Nanobody recognition of a DUF3173 domain-containing protein

The starting design is a 124-residue nanobody (VHH) that takes up no reliably defined position on its target, a DUF3173 domain-containing protein from Bacillota. All structures and binding effects described here come from computation, not experiment.

Target sequence, possibly one domain of the protein: MLIVTKEDLMNLGYGKYQAEDIIRKAKAVMVSKGYAYYLNKRLGRVPVGAVESVLGIELESIAKEVETVG

Starting design: EVQLVESGGGVVQPGRSLRLSCAASGFSISRSLMHWVRQAPGKGLEWIGNIANTPFINYNPSLKSLVTISRDDSTNTLYLQMNSLRAEDTAIYYCAKSLFYRERGKLVGIMAYWGKGTLVTVSS

The predicted pose of the binder on its target:
Amino acid sequence: MLIVTKEDLMNLGYGKYQAEDIIRKAKAVMVSKGYAYYLNKRLGRVPVGAVESVLGIELESIAKEVETVG
Amino acid sequence: EVQLVESGGGVVQPGRSLRLSCAASGFSISRSLMHWVRQAPGKGLEWIGNIANTPFINYNPSLKSLVTISRDDSTNTLYLQMNSLRAEDTAIYYCAKSLFYRERGKLVGIMAYWGKGTLVTVSS
Repeated sequence: MLIVTKEDLMNLGYGKYQAEDIIRKAKAVMVSKGYAYYLNKRLGRVPVGAVESVLGIELESIAKEVETVG
Repeated sequence: EVQLVESGGGVVQPGRSLRLSCAASGFSISRSLMHWVRQAPGKGLEWIGNIANTPFINYNPSLKSLVTISRDDSTNTLYLQMNSLRAEDTAIYYCAKSLFYRERGKLVGIMAYWGKGTLVTVSS
């Protein structure tokens, strides 16, 4: 399971407030999927998939470089 | 194959506006972190801003009042609107696409794919 934190988002160039907002929204995504664990206001670790949903981008694409057709 | 082609550059008078386009192919910009970067003659690269899903748009604070980044997902095209152009805005303007990877569990992003750029000359 791949996890994203505020620090990760700030390393990508997001400001502190923006990174906090993205984490908050990612937690809301998880709650909407039935994971009540993410109601915890102090939780700062969220699944990468939830962050991808918030930002509308692929965050793990480089780990799977475009492969040659074999 | 990822390709980025900038267009819309040219010679423009000070005080005018200009919109640059970046046509992307081989991937969807709607699922990518996209950037605009410029390089003035004899200078280093200057990051202008990036866009993910709206409203997640970030700008270089020194340029924030002068530029607007947008995209059209239906045409897979990224835009840079520039207003009140000045001589110091003369530069080659590039669009770029980020890729991401994990290094010791930390998410790292790089601007991995770049277009060839489009030249904007602001001159009387």

Numbering runs sequentially along each chain and follows no antibody scheme. Residues belong to the binder unless marked as the target's. Each design is made from, and compared with, the best one so far, called the reference.

1. F100L replaces an aromatic ring in CDR3, whose contacts in the starting design are unknown, with a smaller aliphatic group. With this edit, predicted binding comes out weaker than for the reference, and F100 stays. The variant also lacks a defined position, so no contact explains the loss.

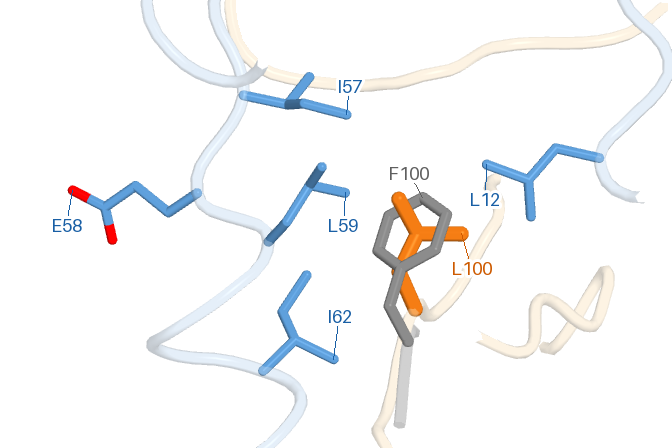
F100L near target L12, I57, L59 and I62, with the old side chain in gray, the new one in orange and target residues in blue. Each close-up shows one of several predicted models, with close polar atoms joined by dashes; a bond that most other predictions lack is treated as absent in the text.

2. S32Y in CDR1 and N58A in CDR2 replace two polar residues with no assignable partners. The variant shows improved predicted binding and becomes the reference. A defined complex emerges, with Y32 against target E58 and A58 against target G13 and Y14. The ring plausibly adds contact surface while the methyl group permits a close approach, though this design cannot separate the two effects.

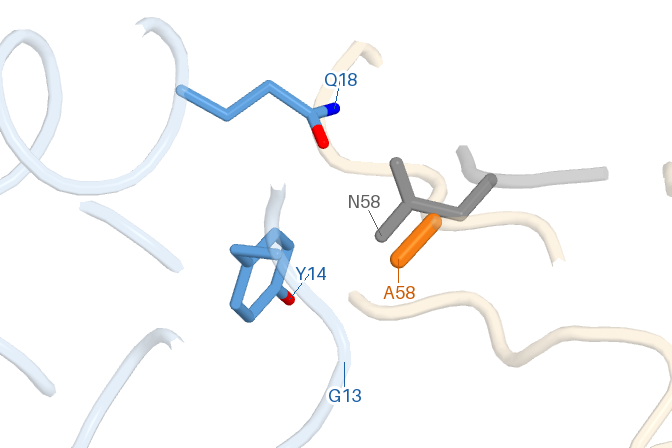
N58A beside target G13, Y14 and Q18.

3. R31M in CDR1 accompanies R102F and G105D in CDR3. R31 makes a salt bridge and a backbone hydrogen bond with target E58, R102 rests on target L2, and G105 grazes target L2 and I3. Predicted affinity after these edits stands above that of the reference, and all three are carried forward. M31 keeps the backbone bond and lies against target E58, F102 reaches target L2, V48 and E60, and D105 has no lasting partner. L107 also shifts from target L2 to target D8. Phenylalanine probably suits the nonpolar patch at target L2 and V48 better than arginine, but the gain belongs to the edits jointly.

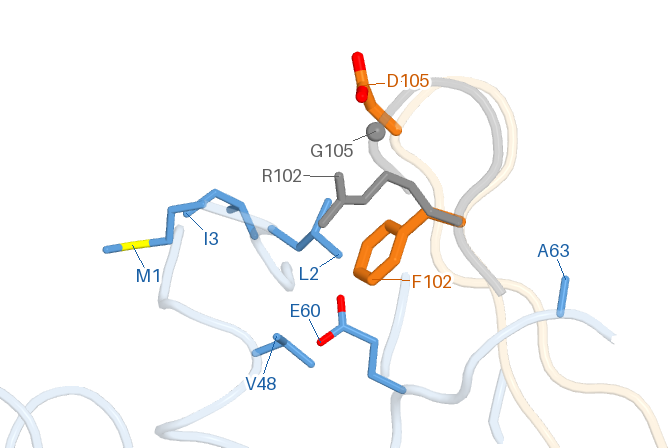
R102F and G105D with target L2, I3, V48 and E60.

4. A52K puts a long, charged side chain in CDR2 where a methyl group touches target I57. Owing to this edit, the modelled complex weakens greatly, and A52 is retained. The binder loses its defined placement, probably because this close nonpolar contact has neither room for lysine nor a partner for its charge.

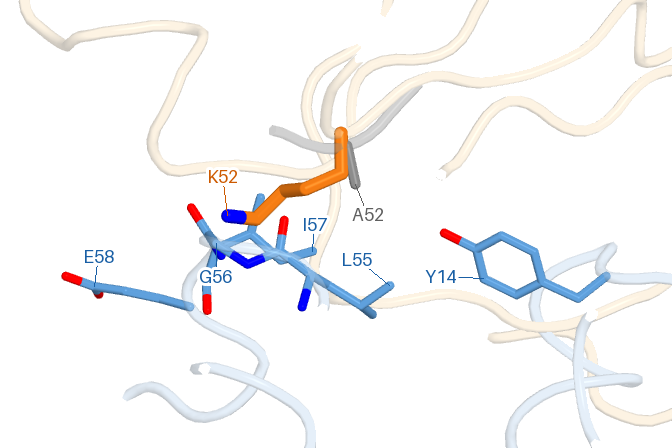
A52K laid onto the reference's pose, near target L55, G56 and I57.

5. N50D and N53V in CDR2 are combined with L99Y in CDR3. N50 hydrogen-bonds to the backbone of target L12, N53 bonds to that of target L55 and G56, and L99 brushes target S61. The predicted binding outlook is strongly negative, so the reference stands. No dependable complex remains to inspect. Removing two amides that bond to the target's backbone is a plausible cause, although the bulkier tyrosine may contribute.

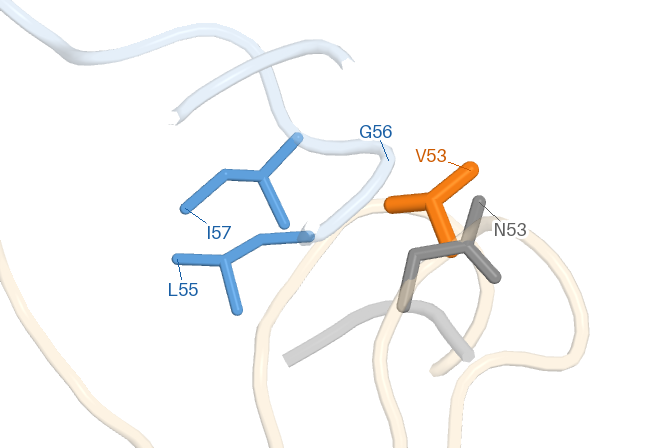
N53V beside target L55, G56 and I57.

6. F100P and F102Y alter two CDR3 rings. F100 lies on target L12 and L59 and bonds through its backbone to target S61, while F102 meets target L2, V48 and E60. Computed binding deteriorates sharply against the reference, and neither edit is kept. The new contacts are uncertain. Proline removes both a ring and a backbone NH, and tyrosine brings a hydroxyl to a partly nonpolar patch, so either could do harm.

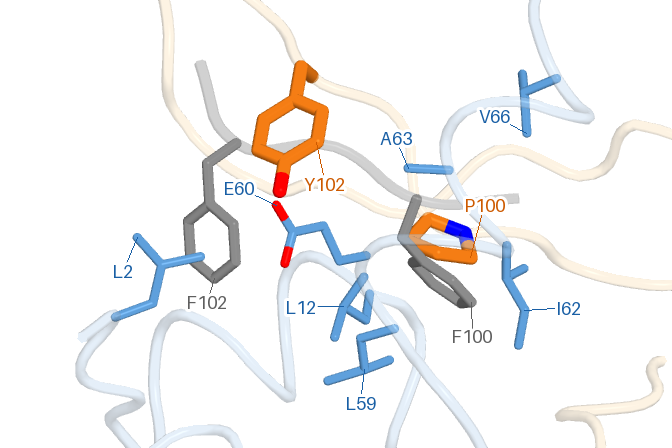
F100P and F102Y with target L2, L12, L59 and E60.

7. F102V alone shortens the side chain that spans target L2, V48 and E60. With valine, predicted binding comes out weaker than for the reference, and F102 remains. The variant cannot be placed reliably. Hydrophobic character alone appears insufficient here, and the reach of the ring probably matters.

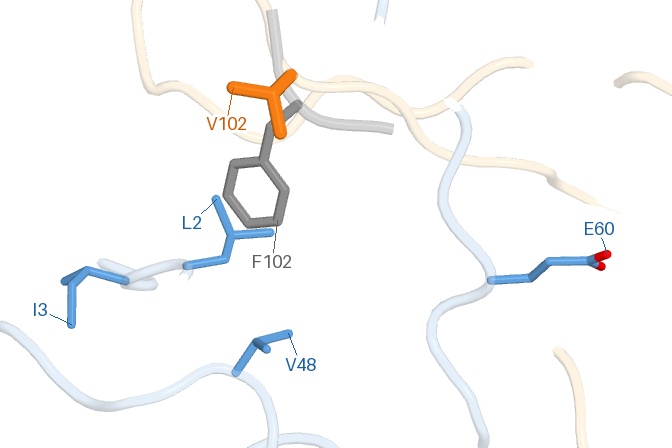
F102V near target L2, V48 and E60.

8. N53H exchanges an amide for an imidazole where CDR2 bonds to the backbone of target L55 and G56. The variant shows greatly reduced predicted binding and is set aside. Its position on the target is unresolved. Histidine can also form hydrogen bonds, which suggests that the site depends on the particular size and geometry of asparagine.

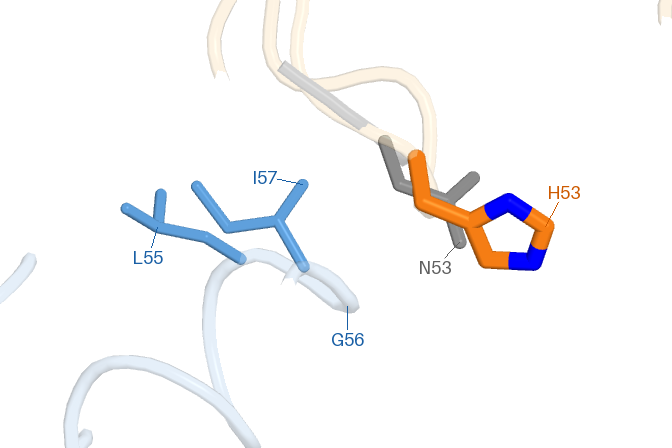
N53H beside target L55, G56 and I57.

9. L33R changes the CDR1 residue touching target I57, and F56Y changes the CDR2 ring seated among target Y14, I22, V54 and L55. Predicted affinity stands far below that of the reference, and both edits are dropped. No clear binding mode survives. Each edit brings polarity to a largely hydrophobic contact, where shedding water is probably costly, but their shares are unknown.

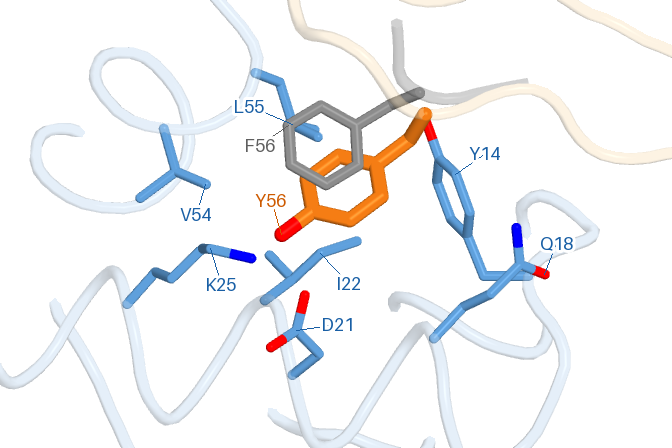
F56Y laid onto the reference's pose, among target Y14, I22, V54 and L55.

10. Y32F removes the hydroxyl from the ring on target E58, while F102H puts a smaller, more polar ring at the contact with target L2, V48 and E60. Owing to the pair, the modelled complex weakens greatly, and the reference is unchanged. The variant has no settled placement. A need for a large nonpolar ring at 102 would agree with design 7, but the lost hydroxyl may also count.

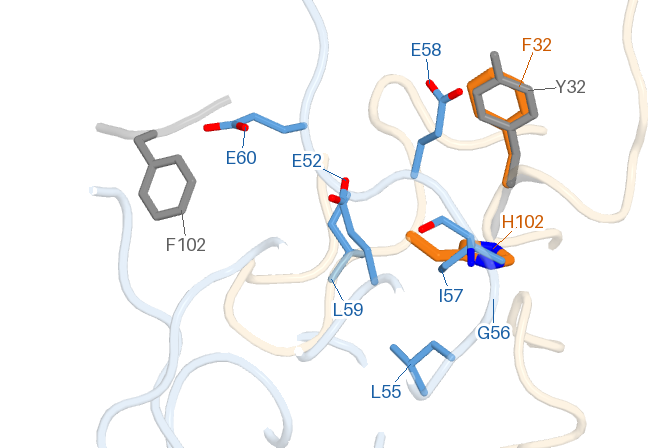
Y32F and F102H laid onto the reference's pose, near target I57, E58, L59 and E60.

11. P55E introduces an acid in place of a CDR2 proline that has no persistent target contact. The predicted binding outlook is strongly positive, and this design becomes the reference. E55 forms a salt bridge with target K25, despite lying near the like charge of target D21. N53 now bonds to the backbone of target V54 and L55, and L99 settles against target S61. The ion pair is the likely source of the gain, perhaps helped by freeing the loop from proline's constraint.

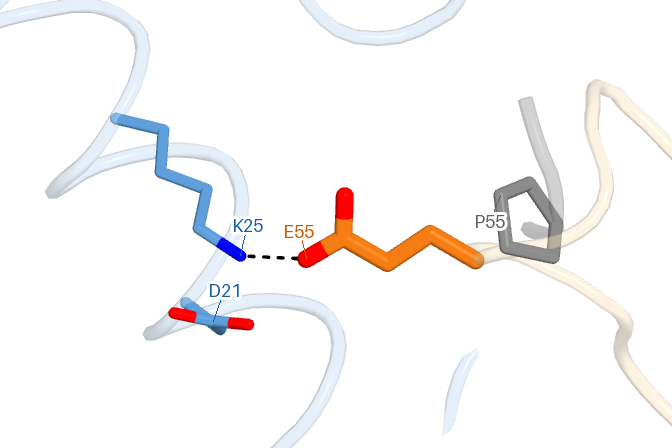
P55E with target D21 and K25.

12. M31E changes the residue lying on target E58, and L107F enlarges the CDR3 residue that touches target D8 and bonds to it through the backbone. Computed binding deteriorates sharply, and neither edit is adopted. E31 keeps its backbone bond but sets a negative charge beside target E58. F107 touches target V4, D8, L12 and L59 without the former hydrogen bond, and N53 loses its bond to target V54. Repulsion and lost bonds may outweigh the wider packing.

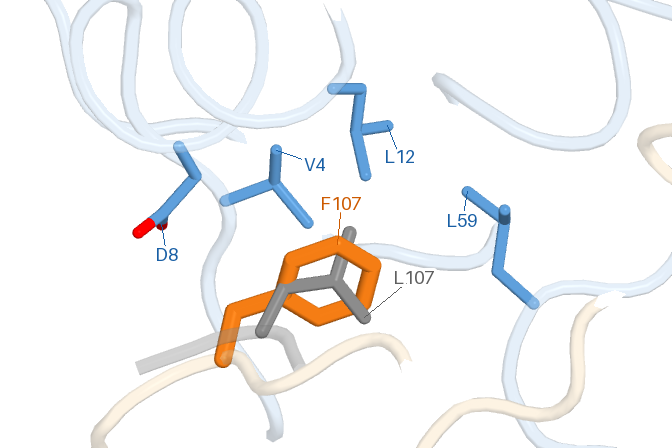
L107F among target V4, D8, L12 and L59.

13. L33V, N53V and L107F involve all three loops. L33 touches target I57, N53 bonds to the backbone of target V54 and L55, and L107 engages target D8. With these edits, predicted binding comes out far weaker than for the reference, which is retained. The new contacts cannot be assigned. Valine's side chain cannot replace the hydrogen bonds of N53, a position already sensitive in design 8, though the other edits may add to the loss.

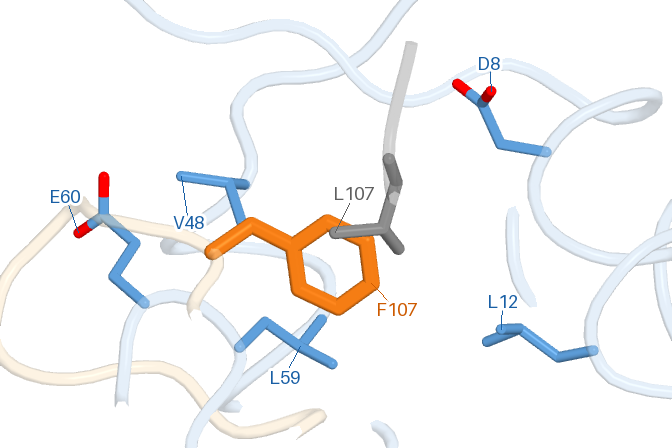
L107F laid onto the reference's pose, near target D8, L12, V48 and L59.

14. E55Y replaces the partner of target K25, and F100T replaces the ring on target L12 and L59, whose backbone bonds to target S61 and I62. The variant shows greatly reduced predicted binding and is discarded. Y55 finds no stable partner, and T100 keeps only target L59. L107 gains target L12, but Y32, N53 and L99 each lose a contact. The missing salt bridge and the diminished CDR3 anchor are both plausible causes.

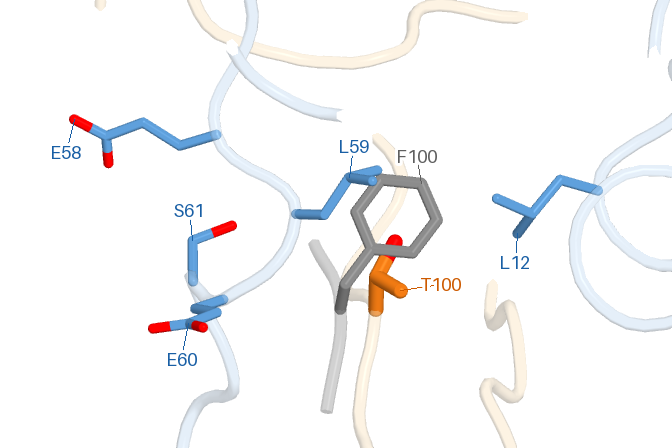
F100T near target L12, L59 and S61.

15. M31L and L33I in CDR1 join Y101L in CDR3, at residues touching target E58, I57 and I62, respectively. Predicted affinity stands far below that of the reference, and none is kept. I33 and L101 retain their partners, while L31 keeps only its backbone bond. Y32 moves from target E58 to target E60, which also gains a contact with L99 and a salt bridge with K97. Meanwhile A52 leaves target I57 and A58 leaves target G13. Together these modest edits seem to shift the binder at the expense of its CDR2 fit.

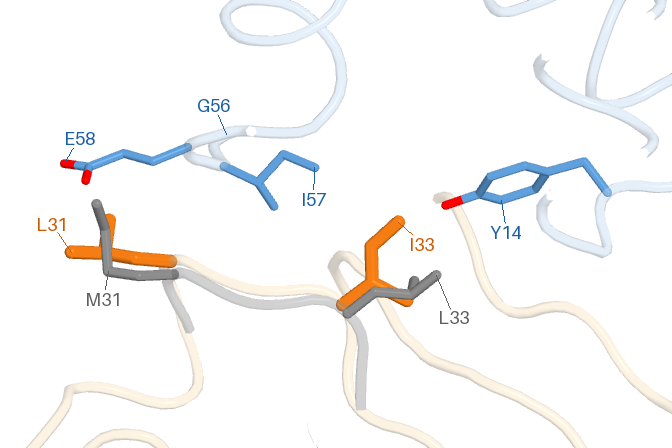
M31L and L33I with target Y14, G56, I57 and E58.

16. I57N puts a polar side chain on a CDR2 residue whose backbone bonds to target Q18. Owing to this edit, the modelled complex weakens greatly, and the binder keeps I57. The backbone bond persists, although Y32 loses target E58. Local contacts do not explain the result; isoleucine may help support the loop's shape.

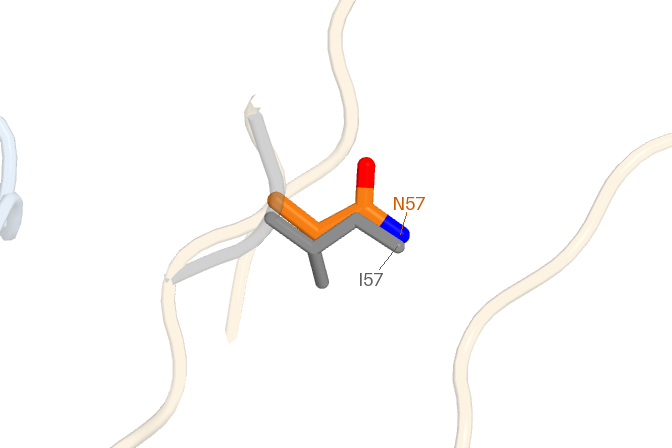
I57N on the binder, with no target residue close enough to be drawn.

17. A58N restores the starting residue where alanine rests on target G13 and Y14. The predicted binding outlook is strongly negative, and A58 stays. N58 bonds to the backbone of target G13 but gives up alanine's packing. Framework W47 also parts from target G13, and F100 loses its bond to target S61. The larger side chain probably holds the surfaces apart, at a cost the new hydrogen bond does not repay.

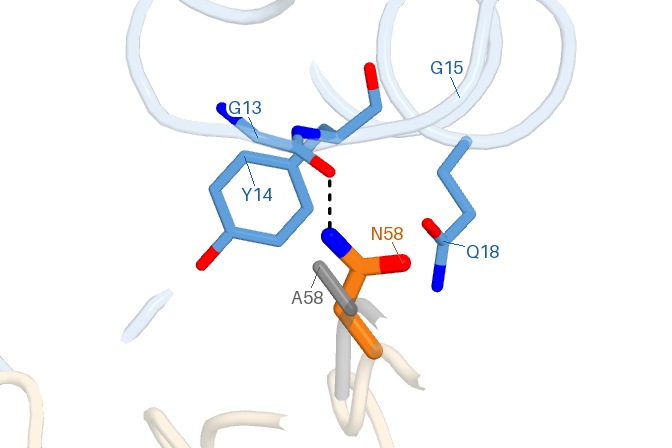
A58N beside target G13, Y14, G15 and Q18.

The best design overall is design 11, carrying R31M, S32Y, P55E, N58A, R102F and G105D. Its predicted binding is far stronger than that of the start, and its interface is modelled with confidence.

Final sequence: EVQLVESGGGVVQPGRSLRLSCAASGFSISMYLMHWVRQAPGKGLEWIGNIANTEFIAYNPSLKSLVTISRDDSTNTLYLQMNSLRAEDTAIYYCAKSLFYFERDKLVGIMAYWGKGTLVTVSS

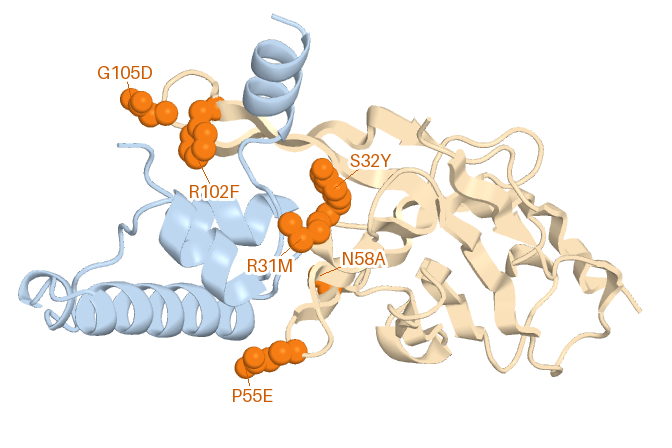
The whole final complex, with the target in pale blue, the binder in pale orange and side chains that differ from the start as orange spheres.

Against this target, the predictions favor close hydrophobic packing framed by hydrogen bonds to the backbone. Three phenylalanines cover nonpolar patches: F56 at target Y14, I22, V54 and L55, F100 at target L12 and L59, and F102 at target L2 and V48. Single edits support the rings at 100 and 102, whereas F56 is varied only in combination. In CDR2, the favored residues are small alanines at 52 and 58, asparagine at 53 to bond with the target's backbone, glutamate at 55 to pair with target K25, and isoleucine at 57. M31, Y32 and L33 line target I57 and E58, with N50, Y101 and L107 extending the interface, though their individual contributions are not isolated.

The predictions disfavor larger side chains at 52 and 58, replacement of N53 and aliphatic substitutes for the CDR3 rings. Less directly, they argue against polar groups on the hydrophobic patches and an acid beside target E58. An added contact appears to help only when the surrounding fit is preserved.